# Tuning a minibinder against a bacterial RNA-binding protein

The target is an RNA-binding protein from Gammaproteobacteria.

Target sequence: MIVADNGLTEGVLAELERALNDHELIKVQLRVAEREDRLAAIEALCQSGRAELVQVIGKMALLYRKNPKPNRNLSNVIRHQG

Starting binder: GEDLSDILSPAEIRALLDFYWMGAVYLERQGDRRGLRRLRRQFREYRPGFDEVARNDPDRQAMIRFILQ

Predicted starting complex, target first:
């Protein structure tokens, strides 16, 4: 999913919730120029989604939230247990 | 290994690289060393395609380095 200069809009937060429920482990691309603004967006995403920040590389963040009833076809965690 | 550029677009190869990065980060945090070895073996088989799409892309170059550590 992508977060741009408009920040954490209602639409972004709804997409975040759906992505975490479906996939558990998600990549977020931060199309935000300033590093401090990117870090603030990441923190707000983790708070709003009740998600853990797993890794950051450049403008990419990896977020995780366990779904107690995961969809085996959509979960990125189940696919990696391999 | 297999040349991904024969069957996948550059955008598809970048998405696959990002997926291997996500898997490597997760498996490392879980301490799943056998899973990491399997993932790295698969990744190395397709590495020429990943190296090509990461040209002039420092973020994806860092992903490749992380996967292979």
């Amino acid at each position: 999913m992508i977060v741009a200069d408009n920040g954490l809009t209602e639409g972004v937060l709804a997409e975040l919730e759906r992505a975490l429920n479906d996939h558990e482990l998600i990549k977020v691309q931060l199309r935000v120029a300033e590093r401090e603004d990117r870090l603030a967006a990441i923190e707000a995403l983790c708070q709003s989604g009740r998600a853990e920040l797993v890794q950051v590389i450049g403008k990419m963040a990896l977020l995780y939230r366990k779904n107690p009833k995961p969809n085996r076809n959509l979960s990125n965690v189940i696919r990696h247990q391999g | 290994g297999e040349d991904l550029s024969d069957i996948l677009s550059p955008a598809e190869i970048r998405a696959l690289l990002d997926f291997y990065w996500m898997g490597a980060v997760y498996l490392e945090r879980q301490g799943d060393r056998r899973g990491l070895r399997r993932l790295r073996r698969q990744f190395r088989e397709y590495r020429p395609g990943f190296d090509e799409v990461a040209r002039n892309d420092p973020d994806r170059q860092a992903m490749i380095r992380f996967i292979l550590q």

None of these binders has been made or tested, and every structure and binding effect described is a prediction.

## 1. Asp59Glu

What happens when Asp59, which rests against target Gly58 from the binder's third helix, grows by one carbon? Asp59Glu is predicted to be strongly deleterious, and the binder has no reliable placement. The charge is unchanged, so the fit against this target loop probably depends on length. The starting binder remains the working design.

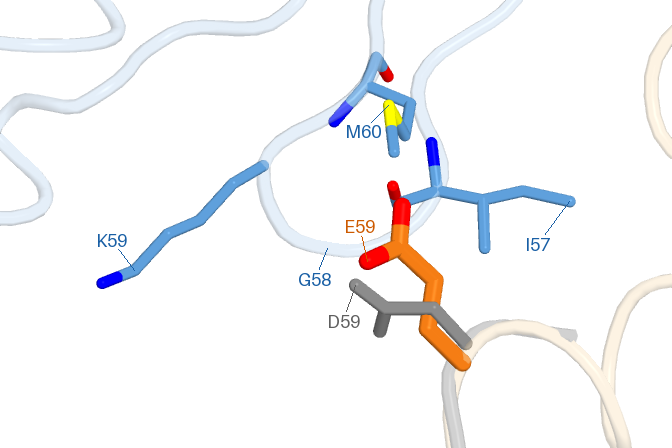
Asp59Glu laid onto the earlier pose near target Gly58 and Lys59, with the old side chain gray, the new one orange and target residues blue. The close-ups each come from a single predicted structure, whose polar contacts are dashed; the text goes by what most predictions agree on, which may be fewer bonds.

## 2. Gly23Arg

Can arginine replace Gly23, a first-helix residue that only grazes target His80? Gly23Arg ranks worse and is dropped. The model finds no convincing binding arrangement, perhaps because so large a side chain crowds the target helix.

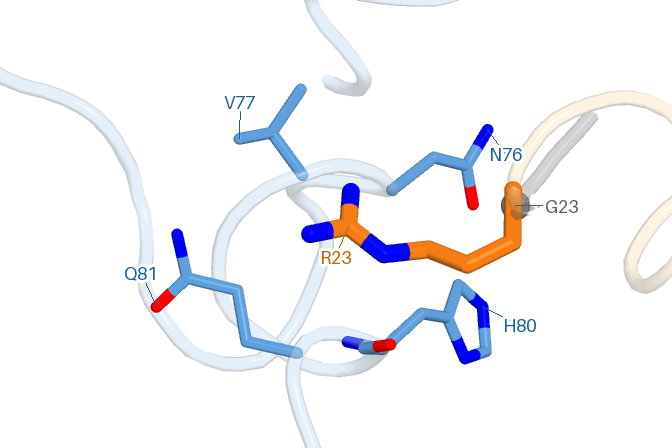
Gly23Arg with target Asn76, Val77, His80 and Gln81.

## 3. Asp59Asn and Arg60Asn

What if two neighboring charges are neutralized? Binder Asp59 touches target Gly58, while Arg60 lies near the similarly charged target Lys27. Together, Asp59Asn and Arg60Asn are predicted to be highly damaging, leaving the binder's position uncertain. Any relief from repulsion seems to be outweighed, though neither mutation can be blamed individually. Both are discarded.

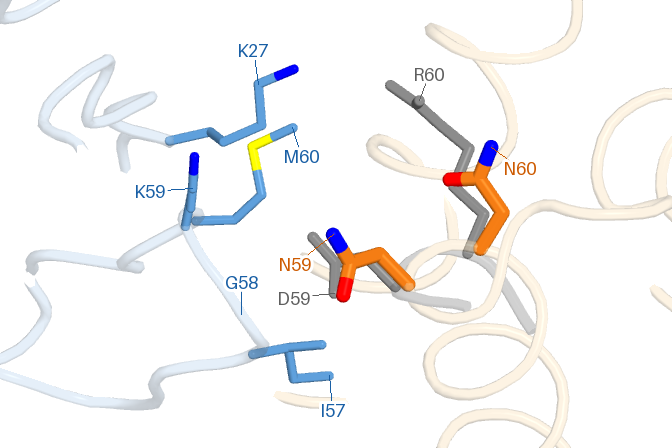
Asp59Asn and Arg60Asn laid onto the earlier pose near target Lys27, Gly58 and Lys59.

## 4. Phe19Trp and Met63Ile

How do Phe19Trp and Met63Ile fare together? Phe19, in the first helix, lies against target Arg79 and His80; Met63, in the third, meets target Ile57 and Met60. The pair is predicted to be beneficial and enters the working design.

Trp19 keeps both partners, adds target Asn76 and forms a backbone hydrogen bond to His80, as does binder Gly23. Ile63 retains only Ile57. Binder Trp21 picks up target Lys27, although it and Val25 stop packing against target Gln55, and Tyr26 leaves target Leu25. Closer engagement of the target helix may help, but the mutations' contributions cannot be separated.

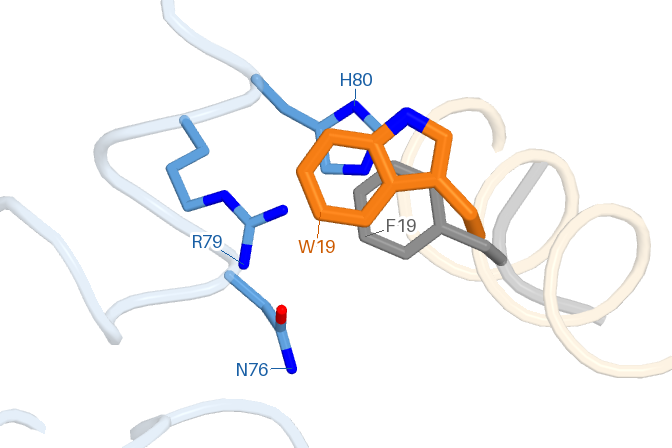
Phe19Trp with target Asn76, Arg79 and His80.

## 5. Arg60Tyr

What does tyrosine do in place of binder Arg60, which now touches target Met60 while still sitting near Lys27? Arg60Tyr is expected to enhance affinity and is carried forward. Tyr60 preserves the Met60 contact and hydrogen-bonds to Lys27. The likely benefit is that a neutral hydrogen-bond acceptor replaces a repelling positive charge.

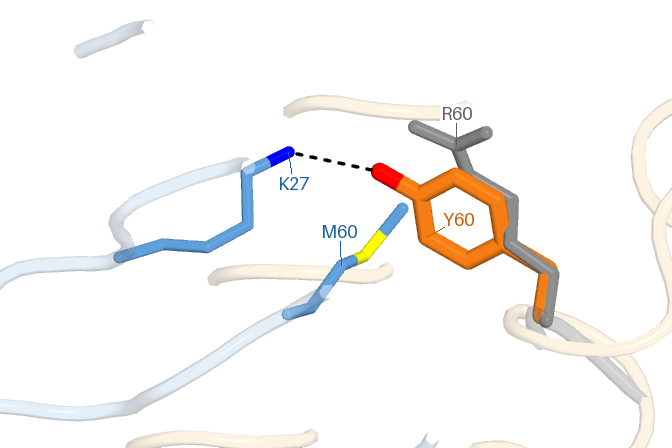
Arg60Tyr with target Lys27 and Met60.

## 6. Trp19Gln

How does the design respond to glutamine at position 19, where tryptophan covers target Asn76, Arg79 and His80? Trp19Gln ranks far better and joins the working design.

Gln19 hydrogen-bonds to Asn76 and Arg79. Binder Tyr26 also gains a hydrogen bond to target Gln81, and Leu27 settles against His80, while Met22 loses touch with target Lys27. This polar patch appears to suit a flexible amide, which can both donate and accept hydrogen bonds, better than a bulky ring.

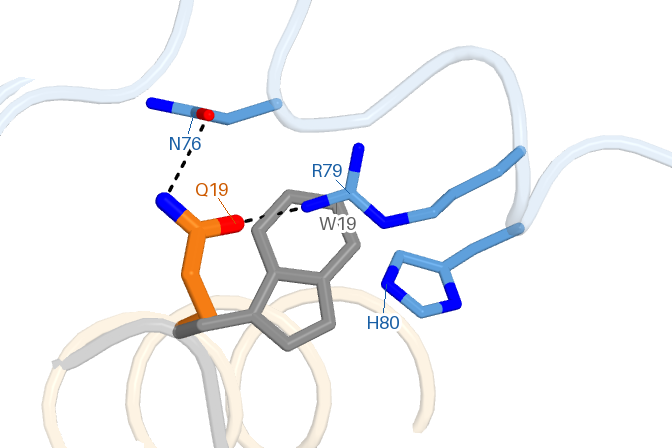
Trp19Gln with target Asn76, Arg79 and His80.

## 7. Asp32Glu

Does length matter at Asp32, a binder loop residue that just brushes target His80? Asp32Glu is predicted to be neutral, so the working design stays as it is. Glu32 makes no lasting contact with the target, suggesting that the original touch contributes little.

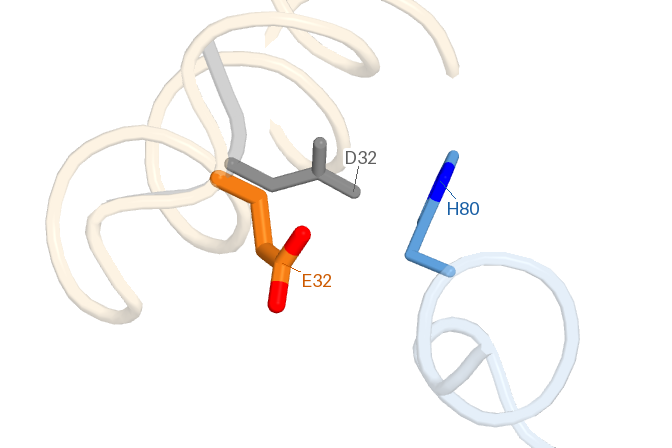
Asp32Glu with target His80.

## 8. Tyr26Ile and Asp59Leu

What follows from the hydrophobic mutations Tyr26Ile and Asp59Leu? Binder Tyr26 contacts target Val77, His80 and Gln81, hydrogen-bonding to the last. Asp59 rests on target Gly58 and now hydrogen-bonds to the backbone of target Lys59. The combination is expected to reduce affinity sharply and is set aside.

Ile26 touches target Leu25, Val77 and His80, and Leu59 moves onto Ile57 and Met60. Binder Gln19 gains hydrogen bonds to His80, but Leu27 and Arg29 lose packing. Neither new side chain can hydrogen-bond, a plausible cost that cannot be divided between them.

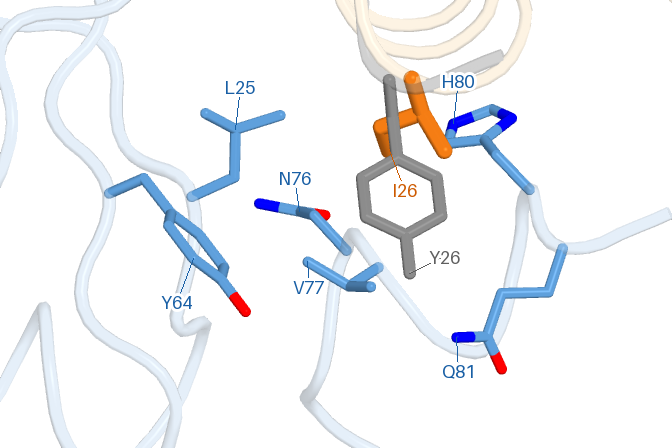
Tyr26Ile with target Leu25, Val77, His80 and Gln81.

## 9. Ala11Glu and Tyr60Arg

What is the effect of pairing Ala11Glu with Tyr60Arg? Binder Ala11 has no regular target partner, whereas Tyr60 hydrogen-bonds to target Lys27 and touches Met60. The pair is predicted to be deleterious and is not kept.

Glu11 stays clear of the target. Arg60 still meets Met60 but again puts positive charge beside Lys27, and binder Gln19 loses its hydrogen bond to target Arg79. Trial 5 points to arginine as the likelier cause, although Glu11 is not tested alone.

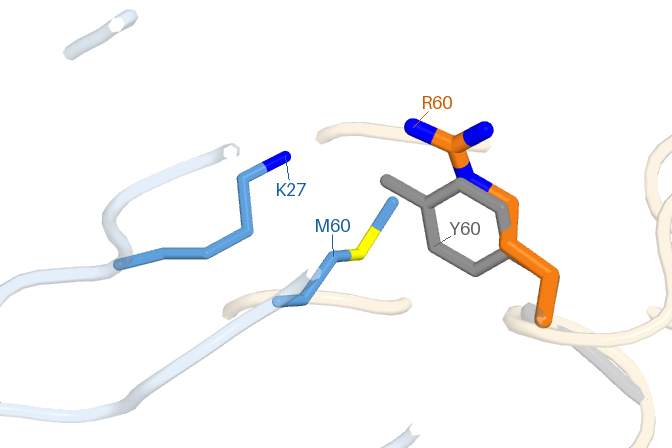
Tyr60Arg with target Lys27 and Met60.

## 10. Arg29Glu and Ile63Val

How does a charge reversal, Arg29Glu, combine with a shortening, Ile63Val? Arg29, in the first helix, forms a salt bridge with target Glu52 and leans on Val54; Ile63 touches target Ile57. This variant ranks worse, leaving the working design unchanged.

Val63 still reaches Ile57, but Glu29 has no stable target contact. Turning a salt bridge into a pair of like charges is a reasonable explanation, though the smaller valine may contribute.

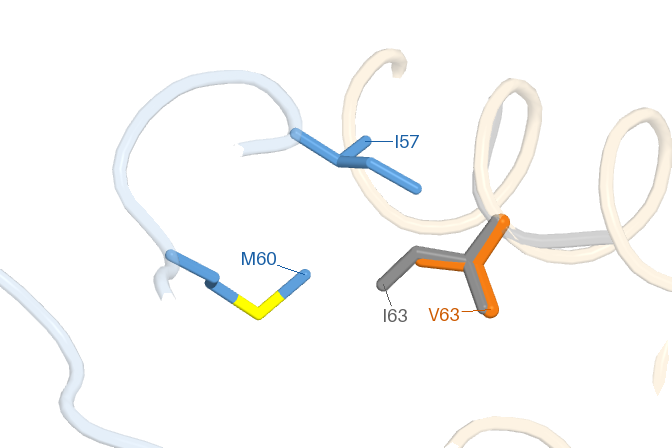
Ile63Val with target Ile57 and Met60.

## 11. Asp59Trp

Can tryptophan take over from binder Asp59, with its contact to target Gly58 and its hydrogen bond to the Lys59 backbone? Asp59Trp is predicted to be severely damaging and is rejected. No dependable pose emerges. Every variant so far that replaces this aspartate ranks far worse, suggesting that the loop favors both its small size and its carboxylate.

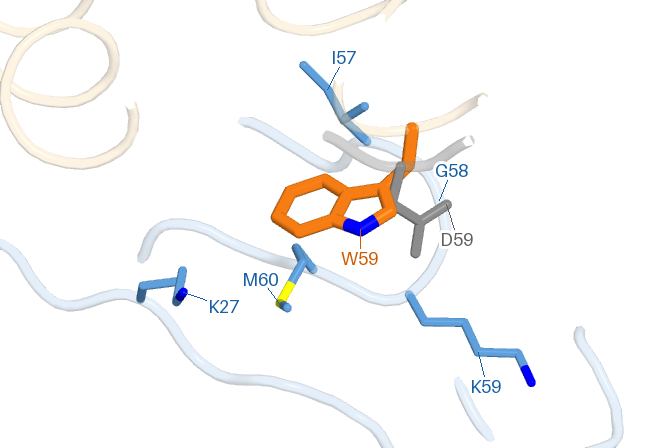
Asp59Trp with target Ile57, Gly58, Lys59 and Met60.

## 12. Arg29His

How does histidine compare with binder Arg29, which pairs with target Glu52 and lies against Val54? A large drop in affinity is expected for Arg29His, so arginine stays. His29 holds on to neither partner. Histidine is shorter and mostly uncharged at neutral pH, so it probably lacks the reach and charge needed here.

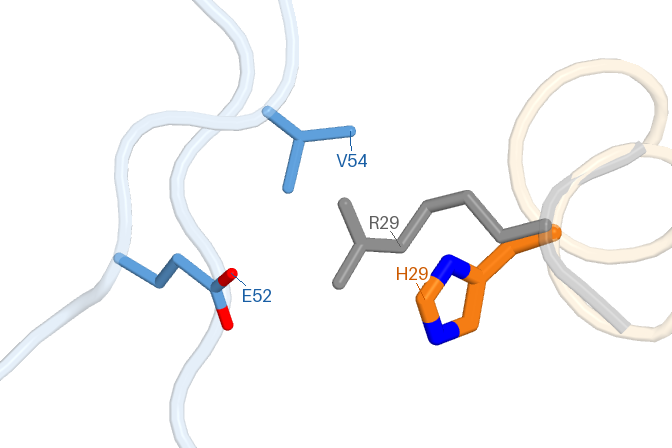
Arg29His with target Glu52 and Val54.

## 13. Leu39Val

What comes of shortening Leu39, a second-helix residue that scarcely meets target His80? Leu39Val is predicted to be tolerated, with no clear gain, and the working design keeps leucine. Val39 makes the same glancing contact, as might be expected at the fringe of an interface.

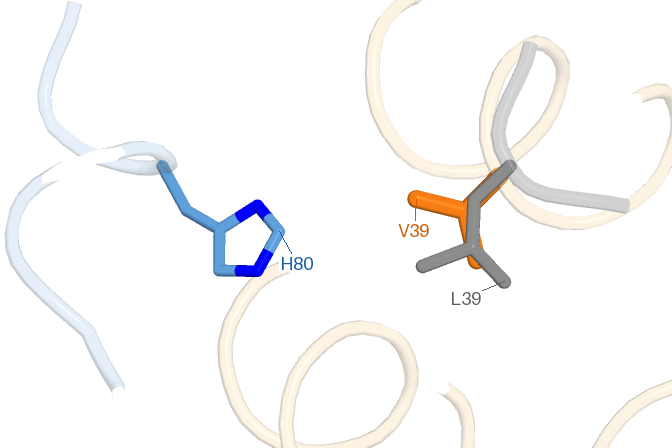
Leu39Val with target His80.

## 14. Met22Leu

Is leucine interchangeable with Met22, which reaches from the first helix to target Leu25, Ile26, Leu62 and Asn76? Met22Leu ranks far worse and is abandoned.

Leu22 keeps the other partners but misses Ile26. Binder Gln19 also loses its hydrogen bond to Asn76, and Val25 parts from target Val54. Methionine's long, unbranched chain probably fits this largely hydrophobic site in a way that forked leucine cannot.

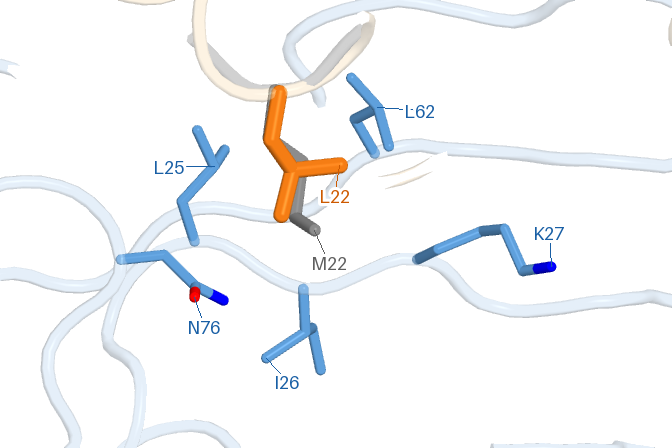
Met22Leu with target Leu25, Ile26, Leu62 and Asn76.

## 15. Val25Leu

What does an extra carbon do at binder Val25, which sits against Val54 and Leu62 on the target's sheet? Val25Leu is predicted to be strongly deleterious, and valine is retained.

Leu25 trades Leu62 for target Gln55. Binder Arg29 and Asp59 gain contacts, but Tyr26 loses target Val77 and its hydrogen bond to Gln81, and Leu27 leaves His80. The larger side chain may shift the first helix away from these partners.

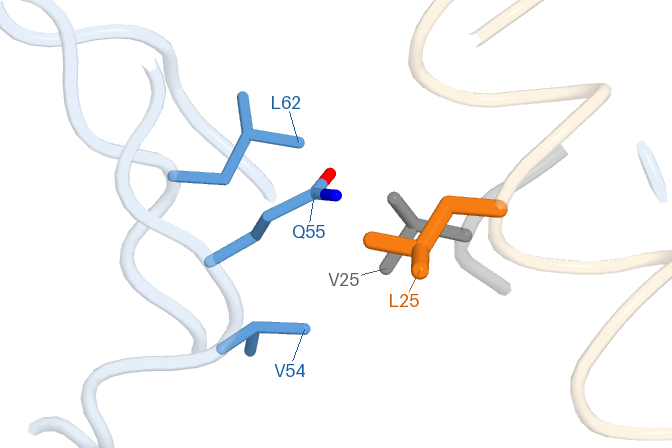
Val25Leu with target Val54, Gln55 and Leu62.

## 16. Trp21Ile

Can isoleucine stand in for Trp21, a first-helix residue that spans target Lys27, Ile57, Met60 and Leu62 and hydrogen-bonds to Gln55? Trp21Ile is expected to reduce affinity greatly and goes no further. The binder's placement becomes unreliable. Isoleucine offers neither the broad ring nor its hydrogen-bonding NH, so tryptophan probably serves as an anchor.

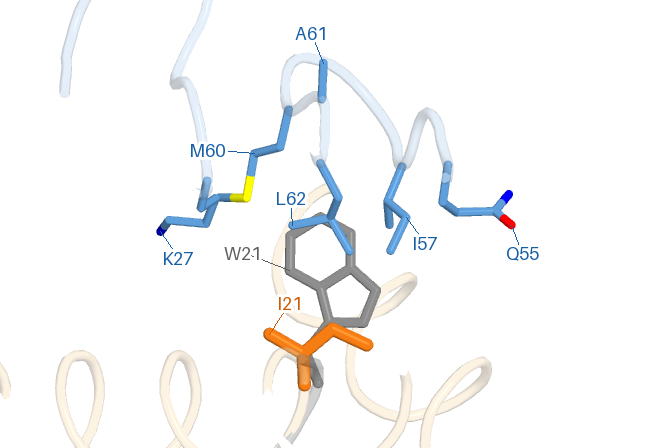
Trp21Ile with target Lys27, Gln55, Ile57, Met60 and Leu62.

## 17. Ile63Leu

Does branching matter at binder Ile63, whose partner is target Ile57? Ile63Leu ranks worse, so isoleucine remains.

Leu63 touches target Met60 as well as Ile57, and binder Trp21, Met22 and Asp59 gain contacts. However, Tyr26 loses its hydrogen bond to target Gln81, and Leu27 separates from His80. The local contacts do not explain the outcome, though these distant losses might.

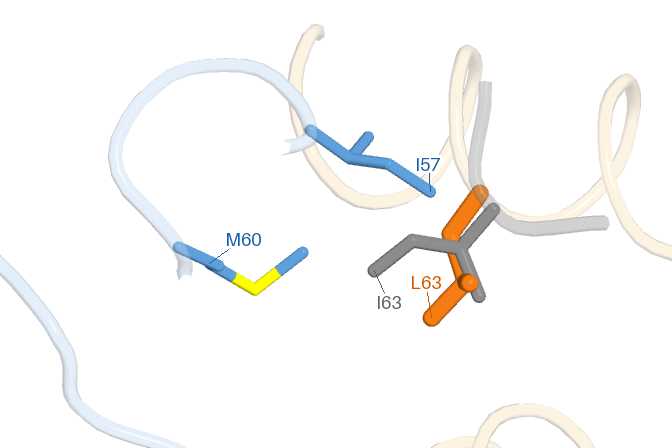
Ile63Leu with target Ile57 and Met60.

## What this target wants from a binder

The best design is the one from trial 6. It differs from the start by Phe19Gln, Arg60Tyr and Met63Ile, ranks far better, and has a confidently predicted interface.

Final binder: GEDLSDILSPAEIRALLDQYWMGAVYLERQGDRRGLRRLRRQFREYRPGFDEVARNDPDYQAIIRFILQ

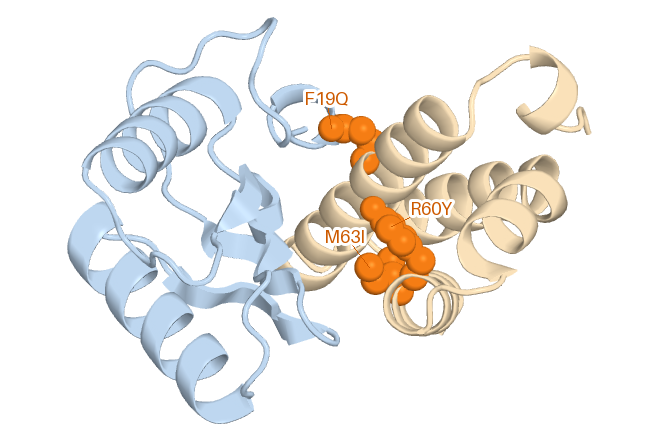
The final complex, with the target pale blue, the binder pale orange and side chains that differ from the start as orange spheres.

On the target's sheet, the predictions favor closely fitted hydrophobic residues from the binder: a broad tryptophan at 21, a flexible methionine at 22, a compact valine at 25 and isoleucine over leucine at 63. Binder Phe66 also covers target Gln55 and Ile57, but is never varied.

Around this core, they favor matched polar groups. Binder Gln19 supplies an amide for target Asn76 and Arg79, Arg29 a long positive chain for Glu52, and Asp59 a short acid for the Gly58–Lys59 loop. Target Lys27 pairs with binder Tyr60 and the unvaried Asp18. Binder Tyr26 and Leu27 engage the region around target His80 and Gln81, and several lower-ranked variants loosen those contacts.

The predictions argue against positive charge near target Lys27, arginine at binder position 23, replacing Asp59 or Arg29, and seemingly mild hydrophobic swaps in the core. Conservative changes at the binder's outlying positions 32 and 39 make little predicted difference.